Researcher: The surface this antibody Fv covers is a patch of helices and loops, rich in charged and aromatic side chains, on a Cro/Cl family transcriptional regulator from Chloroflexota.

The target sequence is MMAYWRVREIAEPERWSARKLAQASGLAYNTVWLIWTGKAKRADLETLEAIARVLKVTPGELIGSGEGATTVQEA

The starting design is VH: EVKLVESGGGLVKLGGSLKLSCAASGFIFEKAIMSWVRQTPEKRLELVAAISPGKNNTYYPDTVKGLFTISRDNAKNTLYLQMSRLKSEDTALYYCTRTLFNPYTRELSIYWGQGTSVTVSS VL: DIVLTQSTSSLSASLGDRVTITCRASQDIHDNLSWYQQRPDGTVKLLIYYADDLASGVPSRFSGSGSGTDYSLTITNLEQEDIATYFCQQGDPFDGITFGGGTKLEIK

Here is the predicted structure of the unmutated complex.
Amino acid sequence: MMAYWRVREIAEPERWSARKLAQASGLAYNTVWLIWTGKAKRADLETLEAIARVLKVTPGELIGSGEGATTVQEA
Amino acid sequence: EVKLVESGGGLVKLGGSLKLSCAASGFIFEKAIMSWVRQTPEKRLELVAAISPGKNNTYYPDTVKGLFTISRDNAKNTLYLQMSRLKSEDTALYYCTRTLFNPYTRELSIYWGQGTSVTVSS
Amino acid sequence: DIVLTQSTSSLSASLGDRVTITCRASQDIHDNLSWYQQRPDGTVKLLIYYADDLASGVPSRFSGSGSGTDYSLTITNLEQEDIATYFCQQGDPFDGITFGGGTKLEIK
Repeated sequence: MMAYWRVREIAEPERWSARKLAQASGLAYNTVWLIWTGKAKRADLETLEAIARVLKVTPGELIGSGEGATTVQEA
Repeated sequence: EVKLVESGGGLVKLGGSLKLSCAASGFIFEKAIMSWVRQTPEKRLELVAAISPGKNNTYYPDTVKGLFTISRDNAKNTLYLQMSRLKSEDTALYYCTRTLFNPYTRELSIYWGQGTSVTVSS
Repeated sequence: DIVLTQSTSSLSASLGDRVTITCRASQDIHDNLSWYQQRPDGTVKLLIYYADDLASGVPSRFSGSGSGTDYSLTITNLEQEDIATYFCQQGDPFDGITFGGGTKLEIK
């Protein structure tokens, strides 16, 4: 079982981008870019809180686990 | 396999209208960002419209805002581009594109169709 | 708007060569840079995304590099099927995508 980032999945359908999200959350662009692309291996709780507030979700919703997302996205 | 097949292009007079279609298969259509990209006779590529998964949100560059309308029918797996008040600079090959990001594998996948040609004549 | 400049519009090389195609952005694009191949028949294929990630199914002789404003696509061991025009692209659909002017690669 593997944790993964749901930030782009949640945000992009609402026309967010890594750039807009970084601006709105007050975070460094590279911090948000690594989360957006799924490459970040860690994040401070304050980082999760800032993103969650902008996206109007809880910090826990920003992280997923398991392989279900791959199956749903592929036909 | 992913397939994107554009249709509806042709010759149209200045000021006219045209509706392009893109039939899609081989992926979960409603999960994808869909876009129209055109290639001018000078071979320049330009994004002309994009639409979010689920059809709620759109993007247009200023050059076509108010003139082109992107829409999607998720039940029919079809993307549309309604073009109005066509100008000579709208002459181009119009590509349908599909973007999916897999958050688990971190893979970005972008596919382009074969394009449909639009010629705006005076 | 962010302008992408591919300073070389046309390039000739021999089979087996290494070629490098450049793309310069008018401002920092933070590695959000993709490369596309457009074959003579008009078919377009993603090669590289996020500056240096190889797209699925693309041969490893293609690679991307760069950061900030300066990016490159490198093709090693050039093959006949590599005859194409190569475009760089920056951005995401909802921020506005822009493309470079293209670099046409010919095999002599």

How does it sit?

Modeller: All structures and binding effects here are computed, with no experiment behind them. Numbering is sequential along each chain. Residues marked heavy or light are the antibody's, and the rest are the target's. Heavy CDR-H2 lies over Pro13 and Arg15, and CDR-H3 over Tyr4, Arg8 and Thr37. The light chain covers Tyr29 and Trp33 and pairs aspartates with Lys20 and Lys39.

Researcher: The first step mutates heavy Leu100 to Arg, heavy Tyr104 to Asn and light His30 to Phe. What happens?

Modeller: In CDR-H3, heavy Leu100 grazes Gln73 and heavy Tyr104 packs on Met2, Tyr4 and Gly66. Light His30, in CDR-L1, rests on Tyr29. The variant is a poorer predicted binder. The arginine pairs with Glu74 and the phenylalanine stays on Tyr29, but the asparagine touches only Thr70. Lost aromatic packing may be the cost.

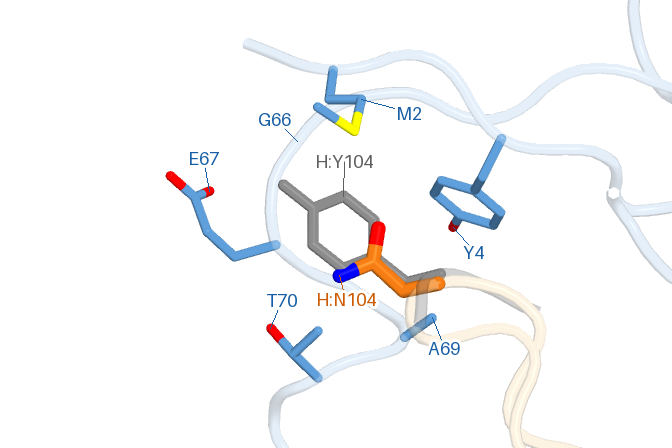
Heavy Tyr104 to Asn near Met2, Tyr4 and Gly66, with the old side chain gray, the new orange and target residues blue. These views use one predicted model apiece and draw its polar contacts as dashes; only those that persist from model to model count as bonds in the text.

Researcher: Back on the starting design, what about light Ile29 to Val and light Asp31 to Val?

Modeller: They only brush Tyr29 and Trp33, respectively. The pair is predicted to be neutral and is not kept. Light Val31 packs on Trp33 while light Val29 makes no steady contact, apparently an even exchange.

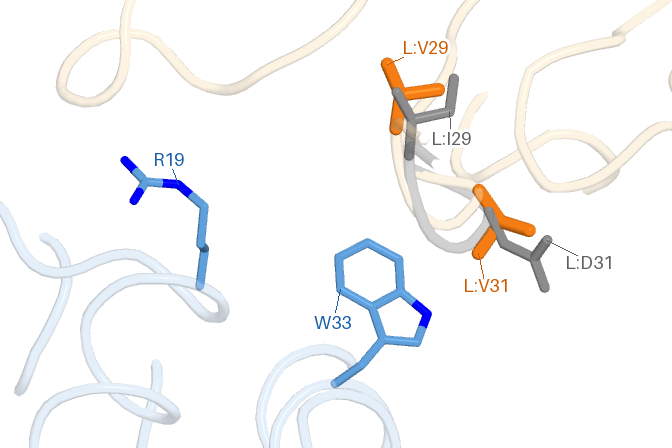
Light Asp31 to Val and Ile29 to Val, with Arg19 and Trp33.

Researcher: And heavy Asn57 to Gln with heavy Tyr104 to Asn?

Modeller: Heavy Asn57 hydrogen-bonds to the Pro13 backbone and packs on Arg15, and heavy Tyr104 lies against Met2, Tyr4 and Gly66. These mutations are predicted to weaken binding. The longer glutamine misses the hydrogen bond, and the new asparagine retains only Tyr4. Either loss could matter.

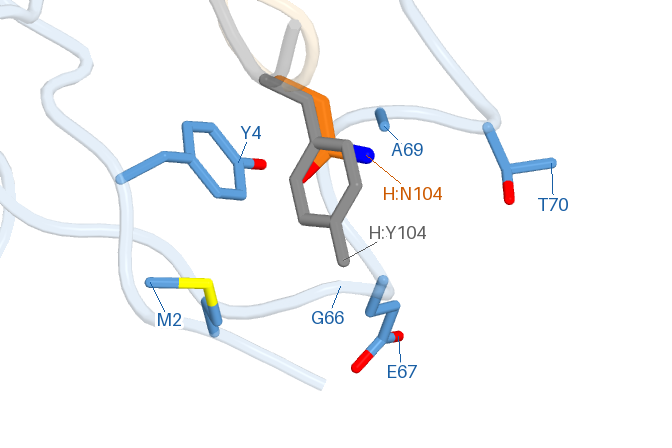
Heavy Tyr104 to Asn beside Met2, Tyr4 and Gly66.

Researcher: How about heavy Pro53 to Arg and light Asp53 to Asn?

Modeller: The proline packs on Pro13, and the aspartate, in CDR-L2, forms a salt bridge with Lys39. This design is predicted to bind more weakly. The arginine adds a hydrogen bond to the Glu9 backbone, but the uncharged asparagine hardly reaches Lys39. Losing that charge pair, or proline's rigidity, may outweigh the gain.

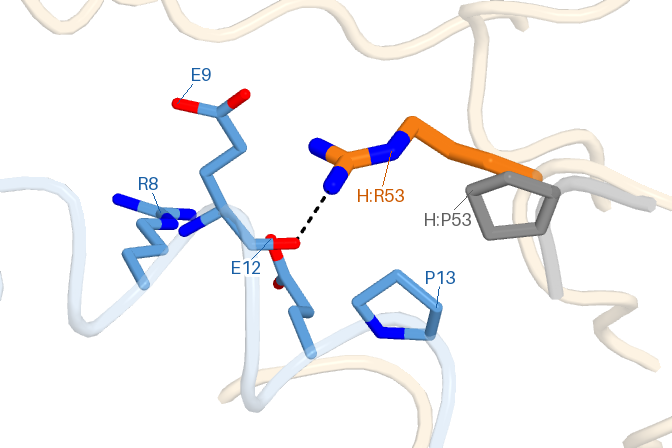
Heavy Pro53 to Arg near Glu9 and Pro13.

Researcher: Suppose we mutate heavy Phe101 to Thr, heavy Arg106 to Asn and light Asp53 to Gln?

Modeller: Heavy Phe101 packs on Arg8 and Thr37, heavy Arg106 touches Gly38, and light Asp53 pairs with Lys39. The result is a far poorer predicted binder, with no reliable placement on the target. Removing aromatic packing and a salt bridge together may leave too little to anchor it.

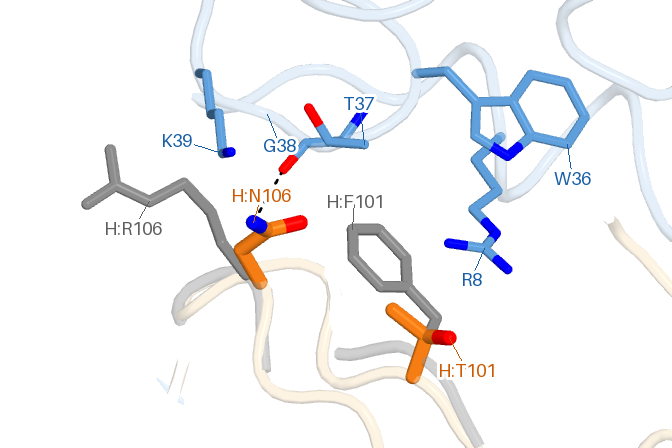
Heavy Phe101 to Thr and Arg106 to Asn, with Arg8, Thr37 and Gly38.

Researcher: What do heavy Leu108 to Thr and light Ile29 to Leu do?

Modeller: The old residues just skim Arg8 and Tyr29, respectively. Binding is predicted to weaken sharply, and the pose becomes uncertain. Such faint contacts don't explain it, though these side chains may support their own loops.

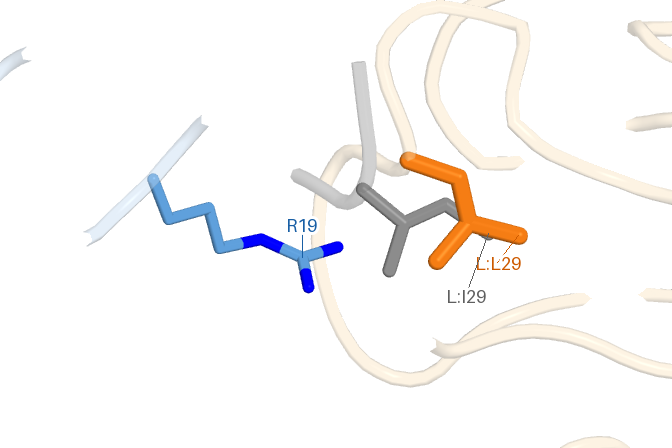
Light Ile29 to Leu near Arg19.

Researcher: What about heavy Asn57 to Tyr, heavy Thr58 to Asp and heavy Leu100 to Arg?

Modeller: Heavy Asn57 holds Pro13 and Arg15, the heavy Thr58 backbone hydrogen-bonds to Arg15, and heavy Leu100 grazes Gln73. Predicted binding is about unchanged, so the starting design stays. The tyrosine hydrogen-bonds to Glu14 and packs on Arg15, the aspartate loses contact, and the arginine pairs with Glu74. Gains and losses seem to cancel.

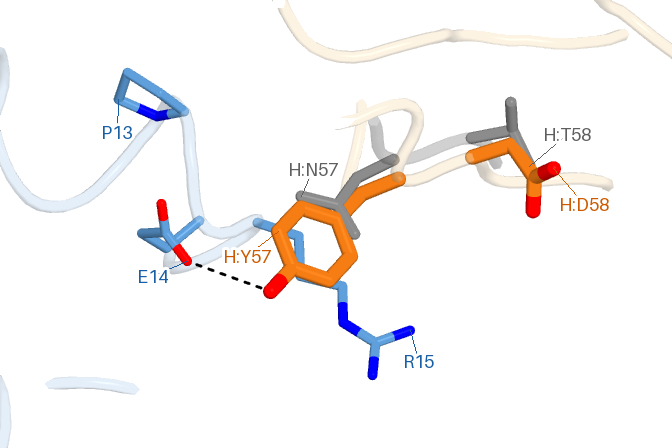
Heavy Asn57 to Tyr and Thr58 to Asp, with Pro13, Glu14 and Arg15.

Researcher: And heavy Lys31 to Glu, light His30 to Gly and light Tyr50 to Asn?

Modeller: Heavy Lys31 brushes Val72 and light His30 rests on Tyr29. Light Tyr50 hydrogen-bonds to Arg8 and packs on Trp33 and Thr37. This is a better predicted binder and becomes the best design so far. The glycine backbone hydrogen-bonds to Tyr29, the asparagine keeps Trp33, and the glutamate stays peripheral. Light Asp31 now packs on Trp33 too. Smaller side chains may let the light chain settle closer, though no mutation is isolated.

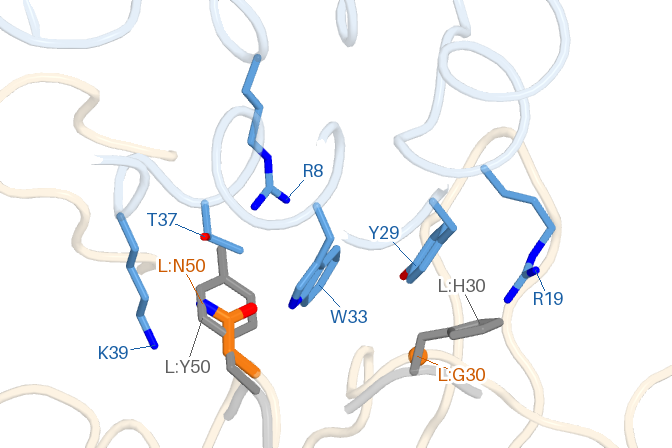
Light Tyr50 to Asn and His30 to Gly, with Arg8, Tyr29, Trp33 and Thr37.

Researcher: From that design, what about heavy Asn57 to Thr, heavy Pro103 to Ser and light Gly30 to Thr?

Modeller: Here heavy Asn57 hydrogen-bonds to Pro13 and Arg15, heavy Pro103 packs on Tyr4 and Glu9, and light Gly30 bonds to Tyr29. The set is predicted to be strongly deleterious. The serine hydrogen-bonds to Glu9, but heavy Thr57 merely packs on Arg15, and the light Thr30 backbone bonds to Trp33 instead. Light Asp92 also loses a salt bridge with Arg8, suggesting that the light chain shifts.

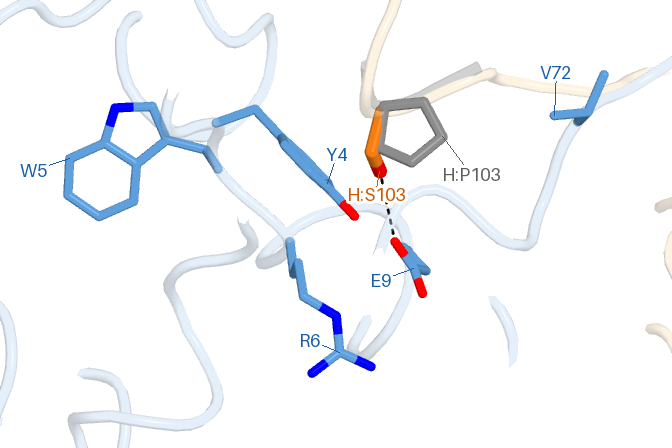
Heavy Pro103 to Ser near Tyr4 and Glu9.

Researcher: How do light Gly30 to Met and light Asp95 to Leu fare?

Modeller: The glycine bonds to Tyr29, while the aspartate, in CDR-L3, hydrogen-bonds to Ser17 and pairs with Lys20. The variant is predicted to bind much more weakly, and no dependable pose emerges. Leucine cannot replace those polar links, and methionine may crowd Tyr29.

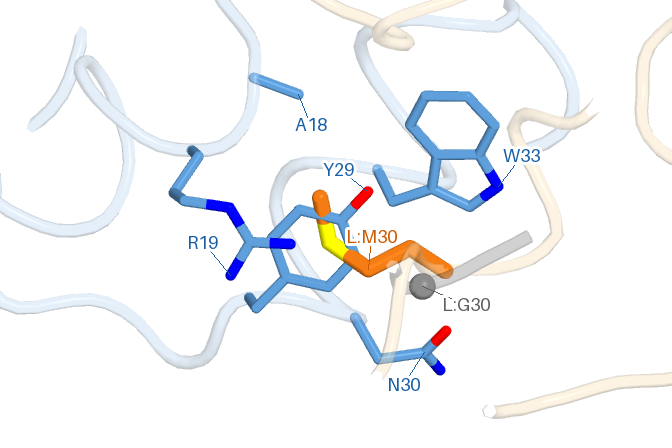
Light Gly30 to Met, laid onto the earlier design's pose near Tyr29 and Trp33.

Researcher: And heavy Ile28 to Leu with light Gly30 to Trp?

Modeller: Heavy Ile28, in CDR-H1, packs on Gln73 and bonds to it through its backbone, and light Gly30 bonds to Tyr29. Together the mutations are predicted to weaken binding. Both new residues pack on the same partners without the hydrogen bonds, and packing seems a poor substitute.

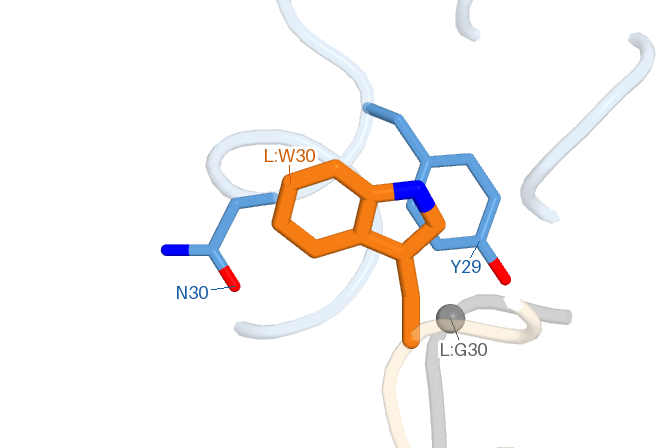
Light Gly30 to Trp beside Tyr29 and Asn30.

Researcher: What follows from heavy Pro103 to Ser and heavy Tyr104 to Arg?

Modeller: The proline packs on Tyr4 and Glu9, the tyrosine on Tyr4 and Gly66. The variant is predicted to bind more tightly and is now the best design so far. Both new residues pack on Tyr4. The serine also hydrogen-bonds to Glu9 and the Trp5 backbone, and the arginine to Tyr4. Unlike asparagine, arginine may be long enough to pack and bond at once. The serine's earlier setback may reflect the mutations accompanying it.

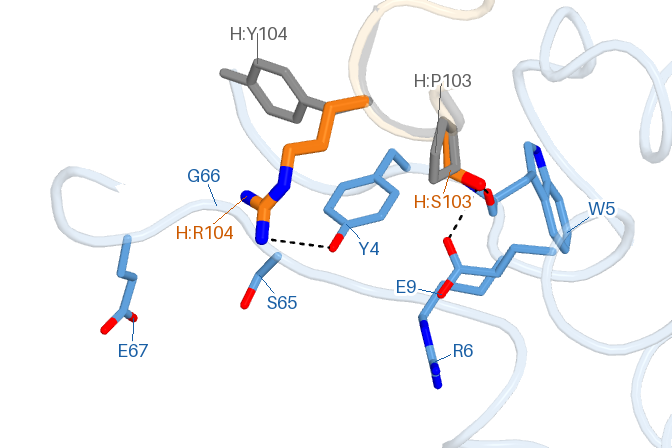
Heavy Tyr104 to Arg and Pro103 to Ser, with Tyr4, Trp5 and Glu9.

Researcher: Building on that, what about heavy Ser103 to His, heavy Leu108 to Trp and heavy Tyr111 to Leu?

Modeller: The serine engages Tyr4, Trp5 and Glu9, the leucine skims Arg8, and the tyrosine has no steady contact. This is a much poorer predicted binder that cannot be placed with confidence. Histidine may not fit the serine's niche, or the other mutations may distort CDR-H3.

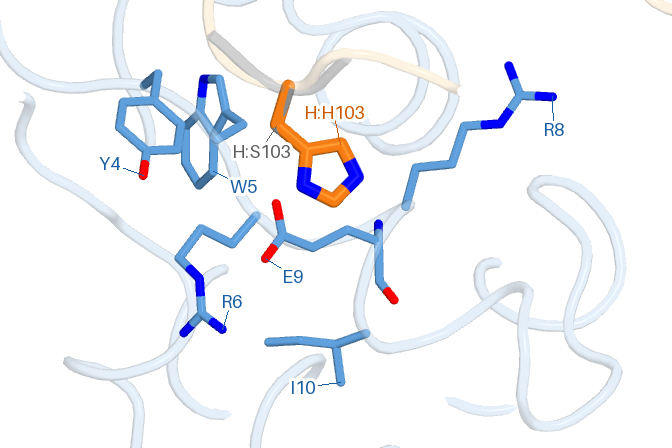
Heavy Ser103 to His, laid onto the earlier design's pose near Tyr4, Trp5 and Glu9.

Researcher: And heavy Asn102 to His, heavy Leu108 to Phe and light Gly30 to Ser?

Modeller: Heavy Asn102 makes no lasting contact, heavy Leu108 skims Arg8, and light Gly30 bonds to Tyr29. The prediction is strongly deleterious for binding. The histidine stays free and the phenylalanine packs on Arg8, while light Asp92 loses its salt bridge there. The new serine's backbone bonds to Trp33 instead of Tyr29, and heavy Ser103 loses Trp5. The fit seems disturbed across both chains.

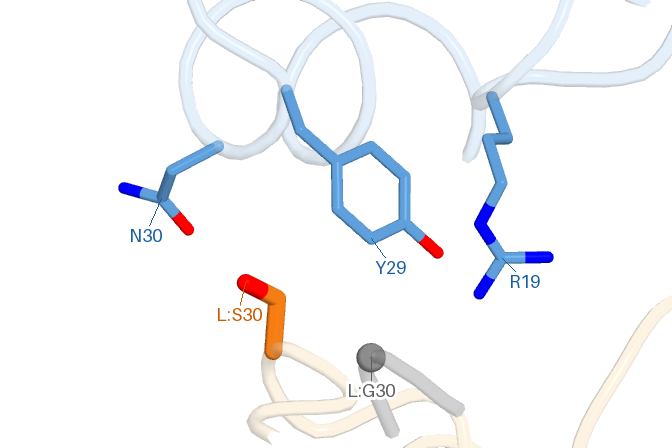
Light Gly30 to Ser near Arg19, Tyr29 and Asn30.

Researcher: What if heavy Arg98 to Lys accompanies light Gly30 to Ser?

Modeller: The arginine, at the base of CDR-H3, has no steady target contact, and the glycine bonds to Tyr29. The pair is predicted to weaken binding greatly. The lysine stays out of contact, and the serine only packs on Tyr29. Light Asp31 loses Trp33 and heavy Ser103 loses Trp5. Even a small side chain may crowd light position 30, although the lysine could also alter CDR-H3.

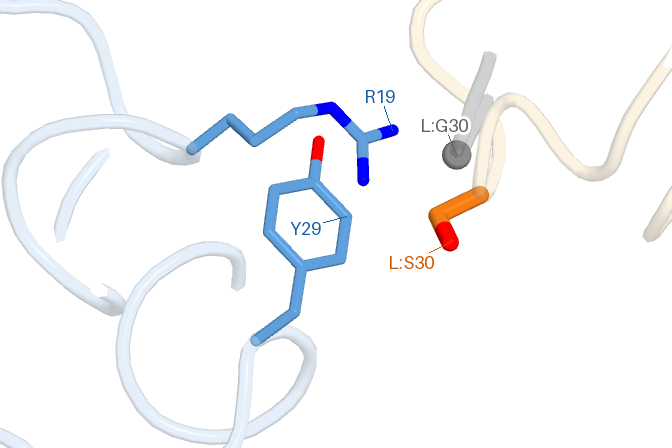
Light Gly30 to Ser with Arg19 and Tyr29.

Researcher: How about heavy Phe27 to Leu and heavy Ser103 to Thr?

Modeller: The phenylalanine lacks a steady target partner, while the serine engages Tyr4, Trp5 and Glu9. This design is predicted to bind more weakly. The leucine reaches Glu74, and the threonine keeps Tyr4 and Glu9 but loses Trp5, perhaps because of its extra methyl group. Light Asp92 also loses its bridge to Arg8.

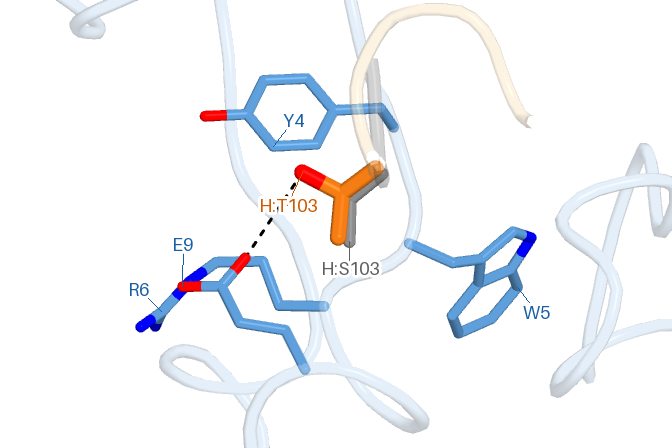
Heavy Ser103 to Thr near Tyr4, Trp5 and Glu9.

Researcher: And light Asp31 to Asn with light Asp92 to Leu?

Modeller: Light Asp31 packs on Trp33. Light Asp92 pairs with Arg8 but sits near the like charge of Glu12. The step is predicted to be neutral and is not carried forward. The asparagine keeps Trp33, and the leucine packs on Ser17 and Trp36. New packing and relief from repulsion may offset the lost salt bridge, so that bridge looks replaceable.

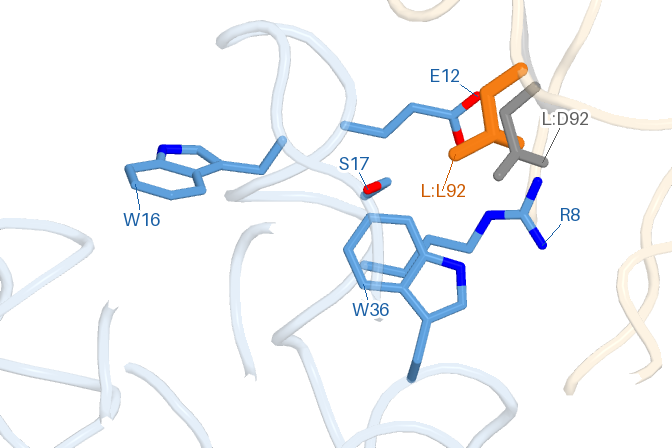
Light Asp92 to Leu, with Arg8, Glu12, Ser17 and Trp36.

Researcher: What about heavy Leu100 to His and light Phe94 to Leu?

Modeller: Heavy Leu100 grazes Glu74, and light Phe94, in CDR-L3, packs on Arg15. These mutations are predicted to strengthen binding and are kept. The histidine has no steady contact. Light Leu94 packs on Pro13 and Arg15 and bonds to Arg15 through its backbone, though light Asp95 loses its hydrogen bond to Ser17. Leucine may fit this loop more snugly, but an indirect effect of the histidine remains possible.

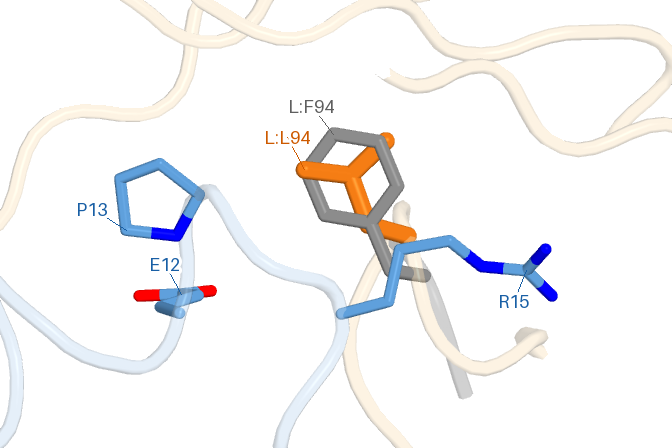
Light Phe94 to Leu near Glu12, Pro13 and Arg15.

Researcher: Which design is best overall?

Modeller: That one, a far better predicted binder than the start, with a confidently modelled interface. It carries heavy Glu31, His100, Ser103 and Arg104, and light Gly30, Asn50 and Leu94.

Its sequence is VH: EVKLVESGGGLVKLGGSLKLSCAASGFIFEEAIMSWVRQTPEKRLELVAAISPGKNNTYYPDTVKGLFTISRDNAKNTLYLQMSRLKSEDTALYYCTRTHFNSRTRELSIYWGQGTSVTVSS VL: DIVLTQSTSSLSASLGDRVTITCRASQDIGDNLSWYQQRPDGTVKLLIYNADDLASGVPSRFSGSGSGTDYSLTITNLEQEDIATYFCQQGDPLDGITFGGGTKLEIK

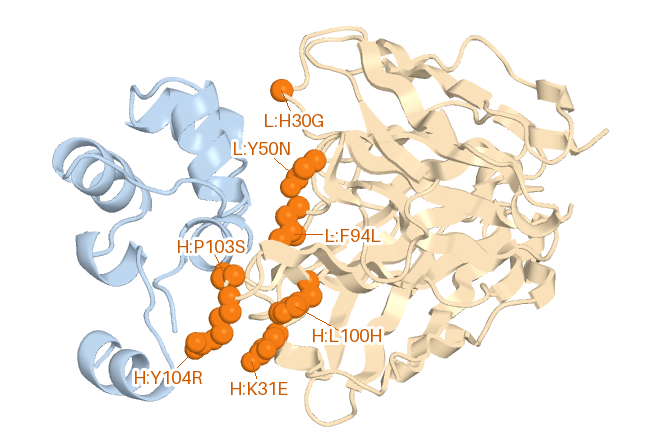
The whole final complex, with the target pale blue, the binder pale orange and side chains that differ from the start as orange spheres.

Researcher: So what does this target want from a binder?

Modeller: Since the mutations come in groups, each preference is an inference. Around Tyr4 and Glu9, the predictions favor a small hydrogen-bonding serine at heavy 103 and a long arginine at heavy 104, with aromatic heavy Phe101 on Arg8 and Thr37. The loop bearing Pro13 and Arg15 suits compact packing from heavy Pro53 and light Leu94, plus a hydrogen bond from heavy Asn57. At Tyr29 and Trp33 they favor glycine at light 30 and a modest asparagine at light 50. Lys39 and Lys20 suit the acidic light Asp53 and Asp95.

The predictions disfavor removing those charges, restoring a side chain at light 30, enlarging heavy Ser103 or putting asparagine at heavy 104. Heavy Leu108 also seems best left alone despite its faint contact, and extra contacts with Glu74 in the target's tail bring no evident gain.